A tryptophan, with its broad aromatic ring and single hydrogen-bond donor, is the most distinctive residue of this largely helical site on CecR, an HTH-type transcriptional dual regulator from Enterobacteriaceae. Its partner here is a 71-residue minibinder. None of these binders has been made or tested, and all structures and binding effects are computed.

Target sequence: MYLACAQWIADFIGEQFRPHAEEAERLFAQPQPDRAAIRELILRACRNMIKLLTQDDTVNLSKFISREQLSPTAAYHLVHEQVISPLHSHLTRLIAAWTGCDANDTRMILHTHALIGEILAFRLGKETILLRTGWTAFDEEKTELINQTVTCHIDLILQGLSQRSL

Starting binder: MTRKELKELTPEIIKELLENGGNIDPVDFARRVKGAKPLDMINMQLTVMDHIDDQDILDKFWDLVEWAKAQ

Backbone model:
Amino acid sequence: MYLACAQWIADFIGEQFRPHAEEAERLFAQPQPDRAAIRELILRACRNMIKLLTQDDTVNLSKFISREQLSPTAAYHLVHEQVISPLHSHLTRLIAAWTGCDANDTRMILHTHALIGEILAFRLGKETILLRTGWTAFDEEKTELINQTVTCHIDLILQGLSQRSL
Amino acid sequence: MTRKELKELTPEIIKELLENGGNIDPVDFARRVKGAKPLDMINMQLTVMDHIDDQDILDKFWDLVEWAKAQ
Repeated sequence: MYLACAQWIADFIGEQFRPHAEEAERLFAQPQPDRAAIRELILRACRNMIKLLTQDDTVNLSKFISREQLSPTAAYHLVHEQVISPLHSHLTRLIAAWTGCDANDTRMILHTHALIGEILAFRLGKETILLRTGWTAFDEEKTELINQTVTCHIDLILQGLSQRSL
Repeated sequence: MTRKELKELTPEIIKELLENGGNIDPVDFARRVKGAKPLDMINMQLTVMDHIDDQDILDKFWDLVEWAKAQ
């Protein structure tokens, strides 16, 4: 029963990112993928995460994932194996390809995880941001400001990692 | 089915599950959730799990969900 719900969740998350994953695989099939195309895929993946995390109807899904992260069961391992790990790996590969780093380097995996973490903070730390800004909700305008902030960080991360890797 | 309609349905399903020991007509259940989006069914499942502790009832509810999905 609980594992069947986890399967529904894995299928849902997988469907939300299927077009991005497919385009990433096509891009990596090229001998030398265009860096602007790589950056655009990173930005679109992050915008899709922000979209999902700022919607009210995904709150229960977020609670499930957070609970499983703190006390993992077979349900989380199912979701991780089927969708979280492949999506995390794709984003790591995109960042590594843009920066000229090794996608299998633990440090690259950690940088990717940190980027995902700052996006999650807008769900898990939502109340703090609302109180600090005086906002009452994440409407379309506020969500776009969040997108712009994350985009700025993505570009800083990409440039910084390229320079240090050289 | 709209998200508002499913939001109103979930409390009814929880009440029926508790009142009938998990014995809801699968054909009736499938009709009531017909056209629900995957996220709406996820939200129903998570809400039911938060409100029902009886594992035998939860197992029967899961059988209803899987049967409805197969239709």

The tryptophan is the target's Trp8. At the start, the binder's third helix lays Met41, Ile42 and Gln45 against it, and the fourth adds Val65 and Lys69. Each variant is built on and compared with the current lead, initially the starting binder. All changes are to the binder.

## Variant 1: R3N and L58Q

Given R3N and L58Q, the model would expect greatly diminished binding. Arg3, in the first helix, forms a salt bridge with the target's Asp57, and Leu58, in the fourth, grazes the target's Met1. Neither replacement keeps a steady contact, and the two effects cannot be separated.

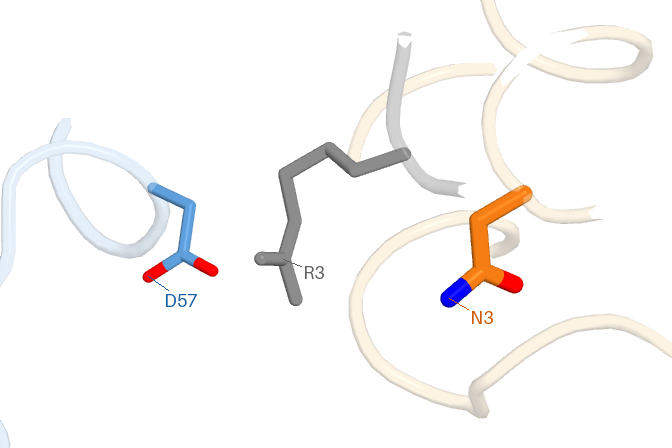
R3N near the target's Asp57, with the old side chain gray, the new one orange and target residues blue. The close-ups each come from a single predicted structure, whose polar contacts are dashed; the text follows the consensus of the predictions, so the two can differ.

## Variant 2: L46A and E66K

Carrying L46A and E66K, the binder forms a weaker predicted interaction than the current lead. Leu46, in the third helix, rests on the target's Cys5, Asn60 and Phe64, whereas alanine reaches only Asn60. Lys66 loses glutamate's faint touch on the target's Trp8, and the binder's Gln45 also leaves that ring. New contacts from the binder's Pro38 and Lys69 evidently do not compensate.

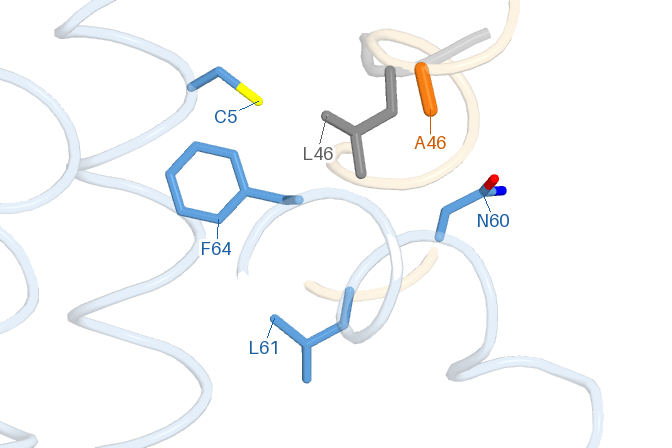
L46A beside the target's Cys5, Asn60, Leu61 and Phe64.

## Variant 3: K69L

The change is K69L, and the predicted outcome is a steep decline in binding. Lysine and leucine both lie against the target's Trp8, so the contacts do not explain it. This spot near the binder's end may prefer a side chain with a polar tip.

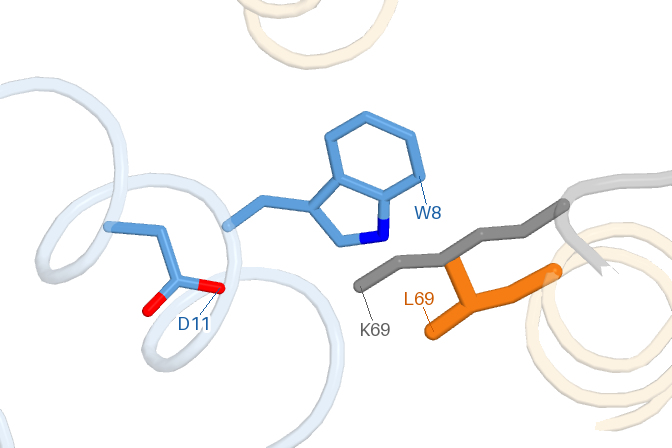
K69L beside the target's Trp8 and Asp11.

## Variant 4: Q45M

With Q45M, the model expects improved binding. Methionine meets the same target residues as glutamine, Cys5 and Trp8. It replaces an amide with a nonpolar thioether of similar reach, which probably suits these neighbours and costs less to withdraw from water. This variant becomes the current lead.

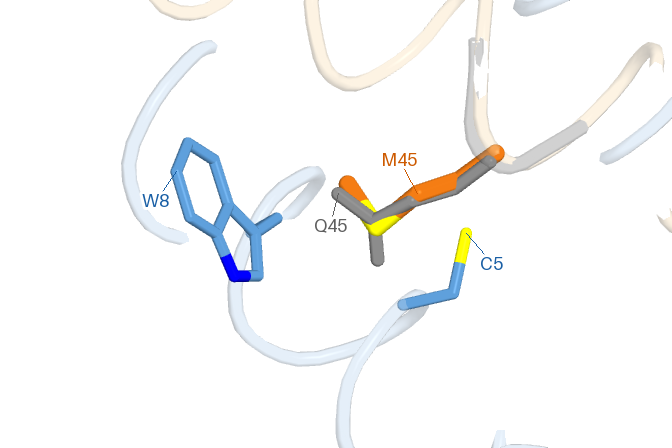
Q45M beside the target's Cys5 and Trp8.

## Variant 5: R3Q and V27K

Carrying R3Q and V27K, the binder is predicted to hold the target more strongly than the current lead does. Gln3 still touches the target's Asp57 but gives up the salt bridge, which therefore appears dispensable. Position 27, in the second helix, has no steady target contact before or after. The contacts do not account for the gain, and both changes are carried forward.

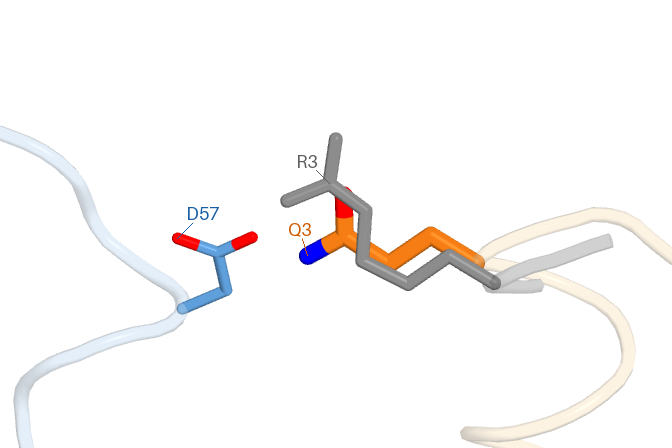
R3Q beside the target's Asp57.

## Variant 6: L46D

The change L46D brings a large decline in predicted binding. In the current lead, Leu46 nestles among the target's Cys5, Ile9, Asn60 and Phe64. With aspartate, the model cannot place the binder reliably. Burying a charge in this mostly nonpolar patch is likely to be costly.

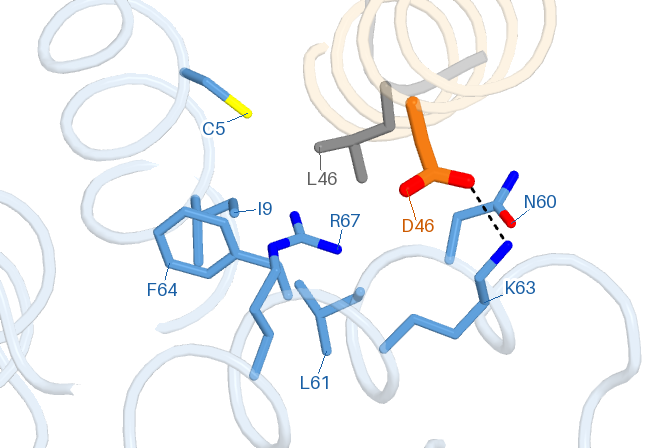
L46D among the target's Cys5, Ile9, Asn60 and Phe64.

## Variant 7: L46N

Given L46N, the model would expect much weaker binding. Again no dependable arrangement of the complex emerges. Asparagine is neutral and roughly leucine-shaped, so charge alone seems not to be the trouble: the target's Cys5, Ile9 and Phe64 offer an amide little hydrogen bonding.

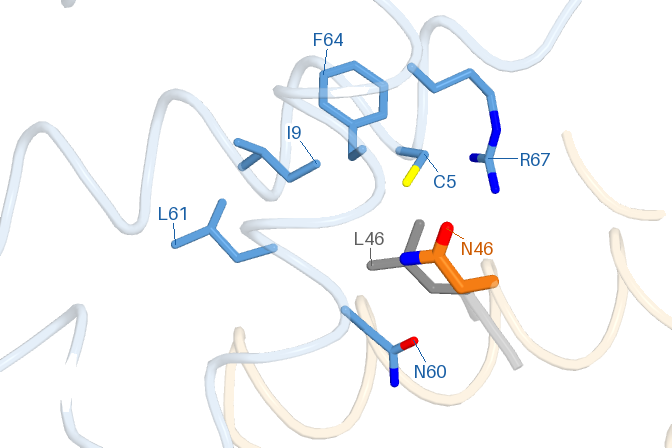
L46N among the target's Cys5, Ile9, Asn60 and Phe64.

## Variant 8: I42L

With I42L, the modelled interaction is weaker than that of the current lead. Ile42 spans the target's Trp8, Ile9 and Phe12. Leucine keeps the first two but misses Phe12, and the binder's Lys69 slips off Trp8. Since the two side chains are isomers, the position of the branch probably governs the fit.

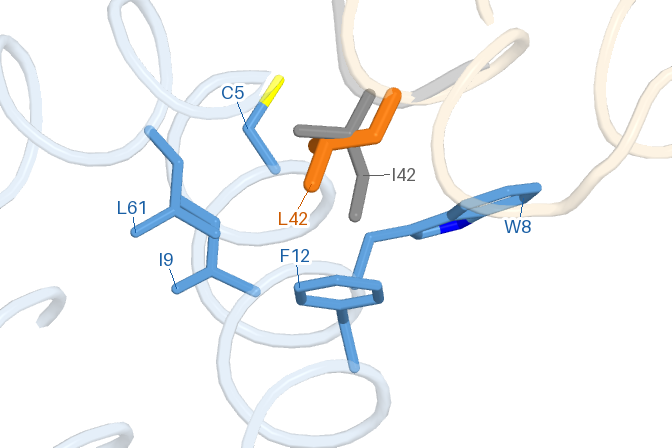
I42L beside the target's Trp8, Ile9 and Phe12.

## Variant 9: I42V and L46M

Two changes are made, I42V and L46M, and predicted binding falls sharply. The shorter Val42 loses the target's Phe12, while Met46 loses the target's Ile9 and Phe64. The binder's Met49 also leaves the target's Cys5. Although the binder's Pro38 gains aromatic contacts and its Lys69 forms a salt bridge with the target's Asp11, these apparently cannot offset the poorer central packing.

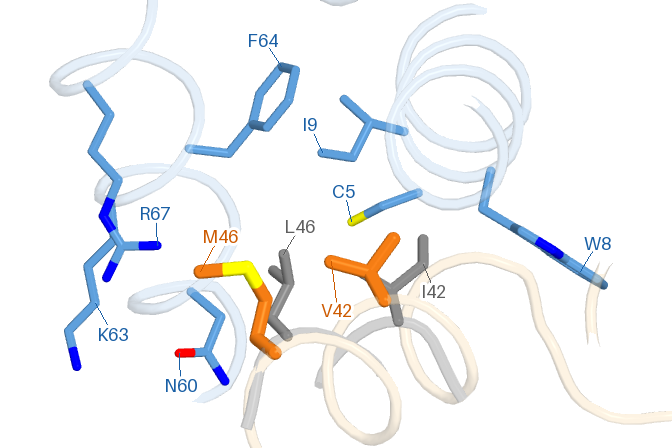
I42V and L46M near the target's Cys5, Trp8, Ile9 and Phe64.

## Variant 10: L46M

Given L46M alone, the model expects greatly diminished binding. Methionine retains the target's Cys5, Asn60 and Phe64 but loses Ile9. Gains elsewhere, including a salt bridge from the binder's Asp50 to the target's Arg67, do not rescue it. The patch seems to need leucine's branched shape as well as its nonpolar character.

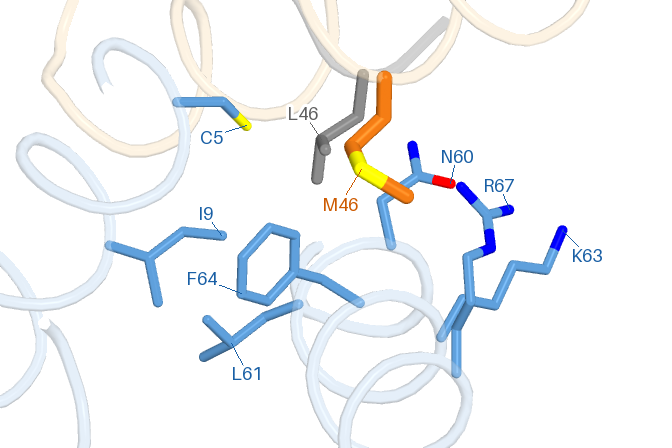
L46M among the target's Cys5, Ile9, Asn60 and Phe64.

## Variant 11: Q3N and K69E

Carrying Q3N and K69E, the binder roughly matches the current lead in predicted binding. Asn3 loses touch with the target's Asp57, while Glu69 lies on the target's Trp8 as lysine does. Unless the two changes cancel, neither that Asp57 contact nor a positive charge at position 69 matters much. Neither change is kept.

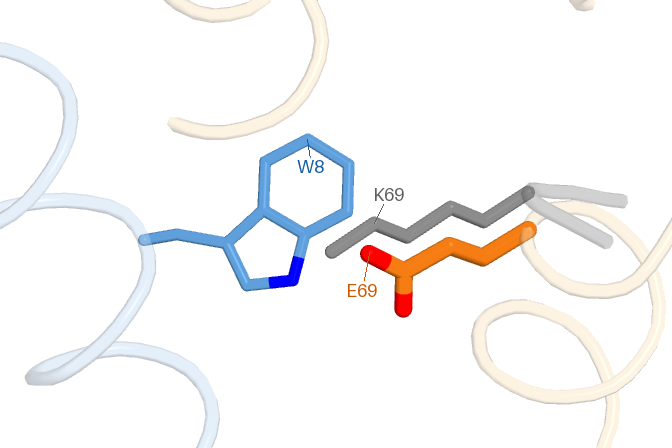
K69E beside the target's Trp8.

## Variant 12: N43F and M45A

The changes are N43F and M45A, and the computed outcome is a severe decline. Asn43 hydrogen-bonds to the target's Asn60 and to the backbone of its Asp57. Phenylalanine trades these bonds for packing against the target's Ile9, Asn60, Leu61 and Phe64. Ala45 loses the target's Trp8, and the binder's Leu39, Met41 and Ile42 each shed a contact while others form. The interface appears to shift, and either change could be responsible.

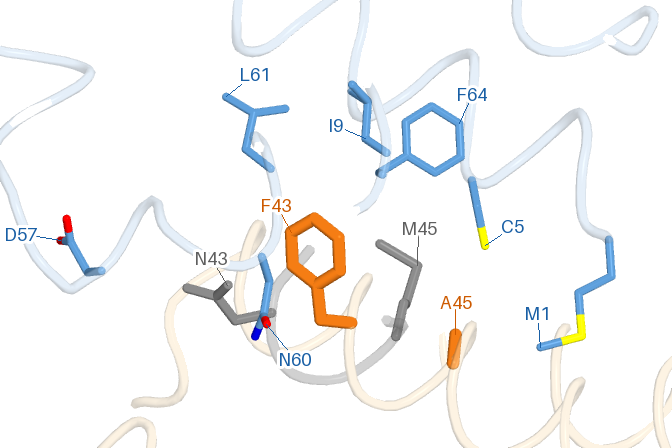
N43F and M45A near the target's Cys5, Ile9, Asp57, Asn60 and Phe64.

## Variant 13: N43I

With N43I, the model would expect far weaker binding. Isoleucine touches the target's Asp57 but can make neither of asparagine's hydrogen bonds. Covering a polar backbone group without giving it a partner is a likely source of the penalty.

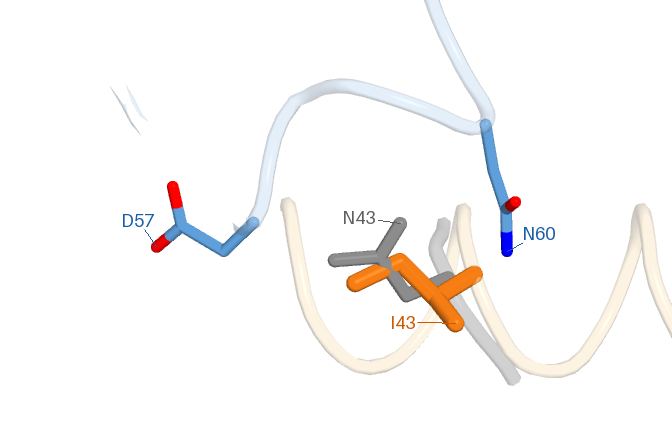
N43I beside the target's Asp57 and Asn60.

## Variant 14: L39K

Carrying L39K, the binder forms a much weaker predicted interaction than the current lead. Leu39, early in the third helix, sits against the target's Phe12, Asp57 and Thr58. Lysine keeps the first two and adds a salt bridge to Asp57, but loses Thr58. The ion pair seems a poor exchange for leucine's compact fit.

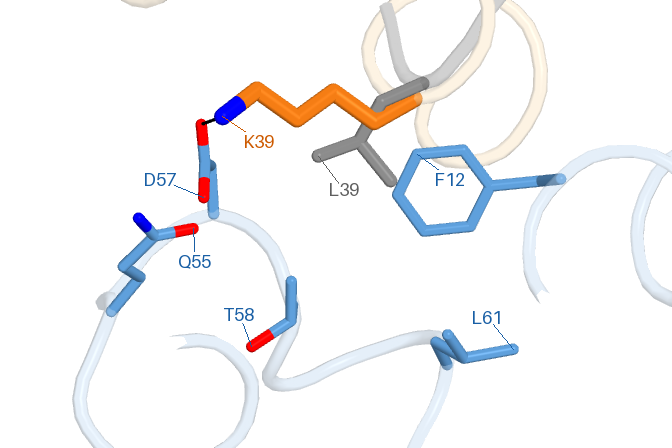
L39K beside the target's Phe12, Asp57 and Thr58.

## Variant 15: L39S and V65A

The binder receives L39S and V65A, and predicted binding drops steeply. Both changes shrink side chains that cover target aromatics, Leu39 on Phe12 and Val65 on Trp8. The model finds no trustworthy placement, plausibly because too much nonpolar surface is gone, though each change's share is unknown.

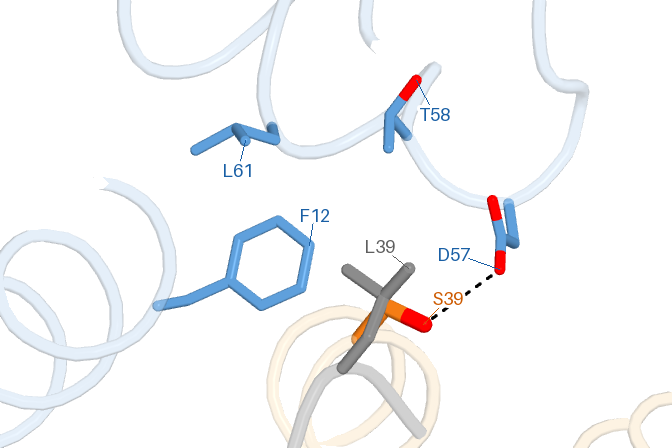
L39S near the target's Phe12, Asp57 and Thr58.

## Variant 16: L39M

Given L39M, the model expects binding to be much reduced. Methionine keeps the target's Phe12 and Thr58 and reaches its Leu61, but leaves its Asp57. Like lysine, it is longer than leucine and unbranched, which suggests that shape matters here too.

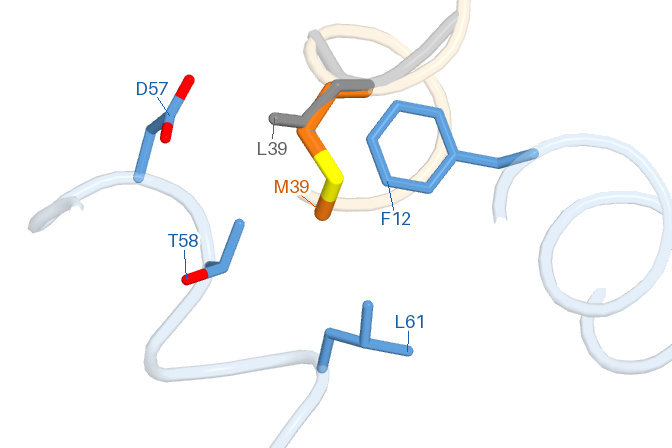
L39M beside the target's Phe12, Asp57, Thr58 and Leu61.

## Variant 17: I42M and L46A

With I42M and L46A, the modelled interaction is far weaker than that of the current lead. The two original side chains, a helical turn apart, together cover the target's Cys5, Trp8, Ile9, Phe12, Asn60 and Phe64. Without them the binder's position becomes uncertain, consistent with a need for close-fitting branched residues.

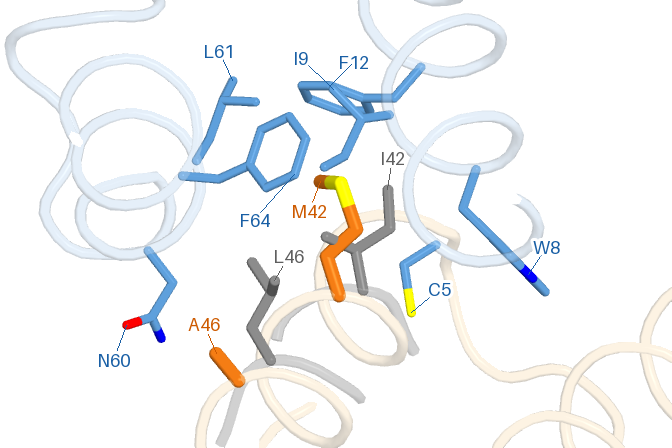
I42M and L46A near the target's Cys5, Trp8, Ile9, Phe12 and Phe64.

## Variant 18: P11A and W62F

The changes are P11A and W62F, and the predicted outcome is an improvement. In the current lead, Trp62 contacts only the target's Met1, whereas the smaller phenylalanine also reaches its Cys5. The binder's Glu66 gains a hydrogen bond to the target's Trp8. Position 11 makes no steady target contact either way, though alanine may steady the first helix better than proline. Neither change can be credited alone, and both are carried forward.

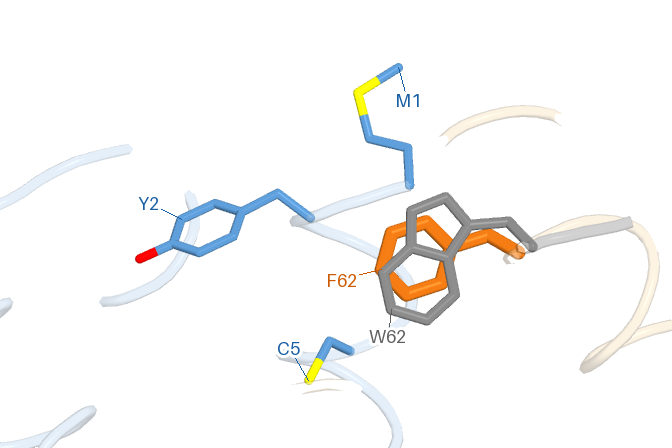
W62F beside the target's Met1, Tyr2 and Cys5.

## Variant 19: F62M

Given F62M, the model would expect improved binding. Methionine keeps the target's Met1 and exchanges its Cys5 for Ala4. The binder's Met45, Val48 and Met49 now also gather around Met1, suggesting that a flexible side chain lets that residue settle in more closely. The gain comes despite the binder's Asn43 losing its hydrogen bond to the target's Asn60, and the change is kept.

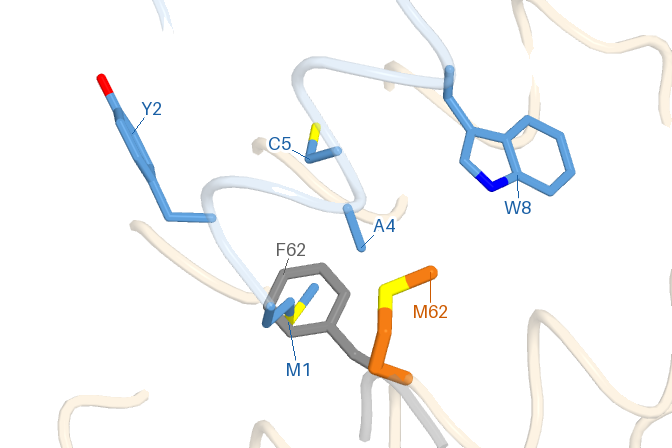
F62M near the target's Met1, Ala4 and Cys5.

## The resulting design

Variant 19 is the best design overall, combining R3Q, P11A, V27K, Q45M and W62M. Its interface is confidently modelled, and its predicted binding is far better than that of the starting binder.

Final binder: MTQKELKELTAEIIKELLENGGNIDPKDFARRVKGAKPLDMINMMLTVMDHIDDQDILDKFMDLVEWAKAQ

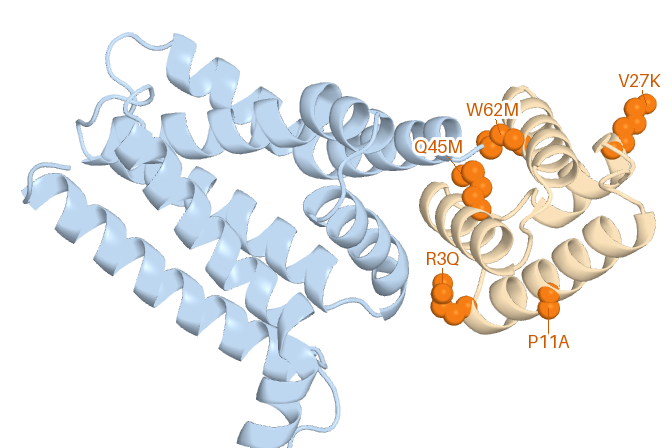
The final complex, with the target pale blue, the binder pale orange and side chains that differ from the start as orange spheres.

## What the target asks of a binder

The predictions favor a helix presenting three branched nonpolar side chains: Leu39 against the target's Phe12 and Asp57, Ile42 across its Trp8, Ile9 and Phe12, and Leu46 against its Cys5, Asn60 and Phe64. Every variant altering these positions fares worse, even with a conservative replacement. Among them, the binder's Asn43 supplies a hydrogen bond to the backbone of the target's Asp57, while its bond to Asn60 appears expendable.

Methionine is favored at binder positions 45 and 62, where it joins a nonpolar cluster around the target's Met1. The target's Trp8 is further enclosed by the binder's Met41, Val65 and Lys69, with a hydrogen bond from Glu66. Position 69 seems to accept a long polar side chain of either charge, but not leucine.

The predictions argue against polar groups at binder position 46, nonpolar replacements for Asn43, and shrinking or reshaping the three branched residues. An added salt bridge makes up for disturbed packing in none of these variants.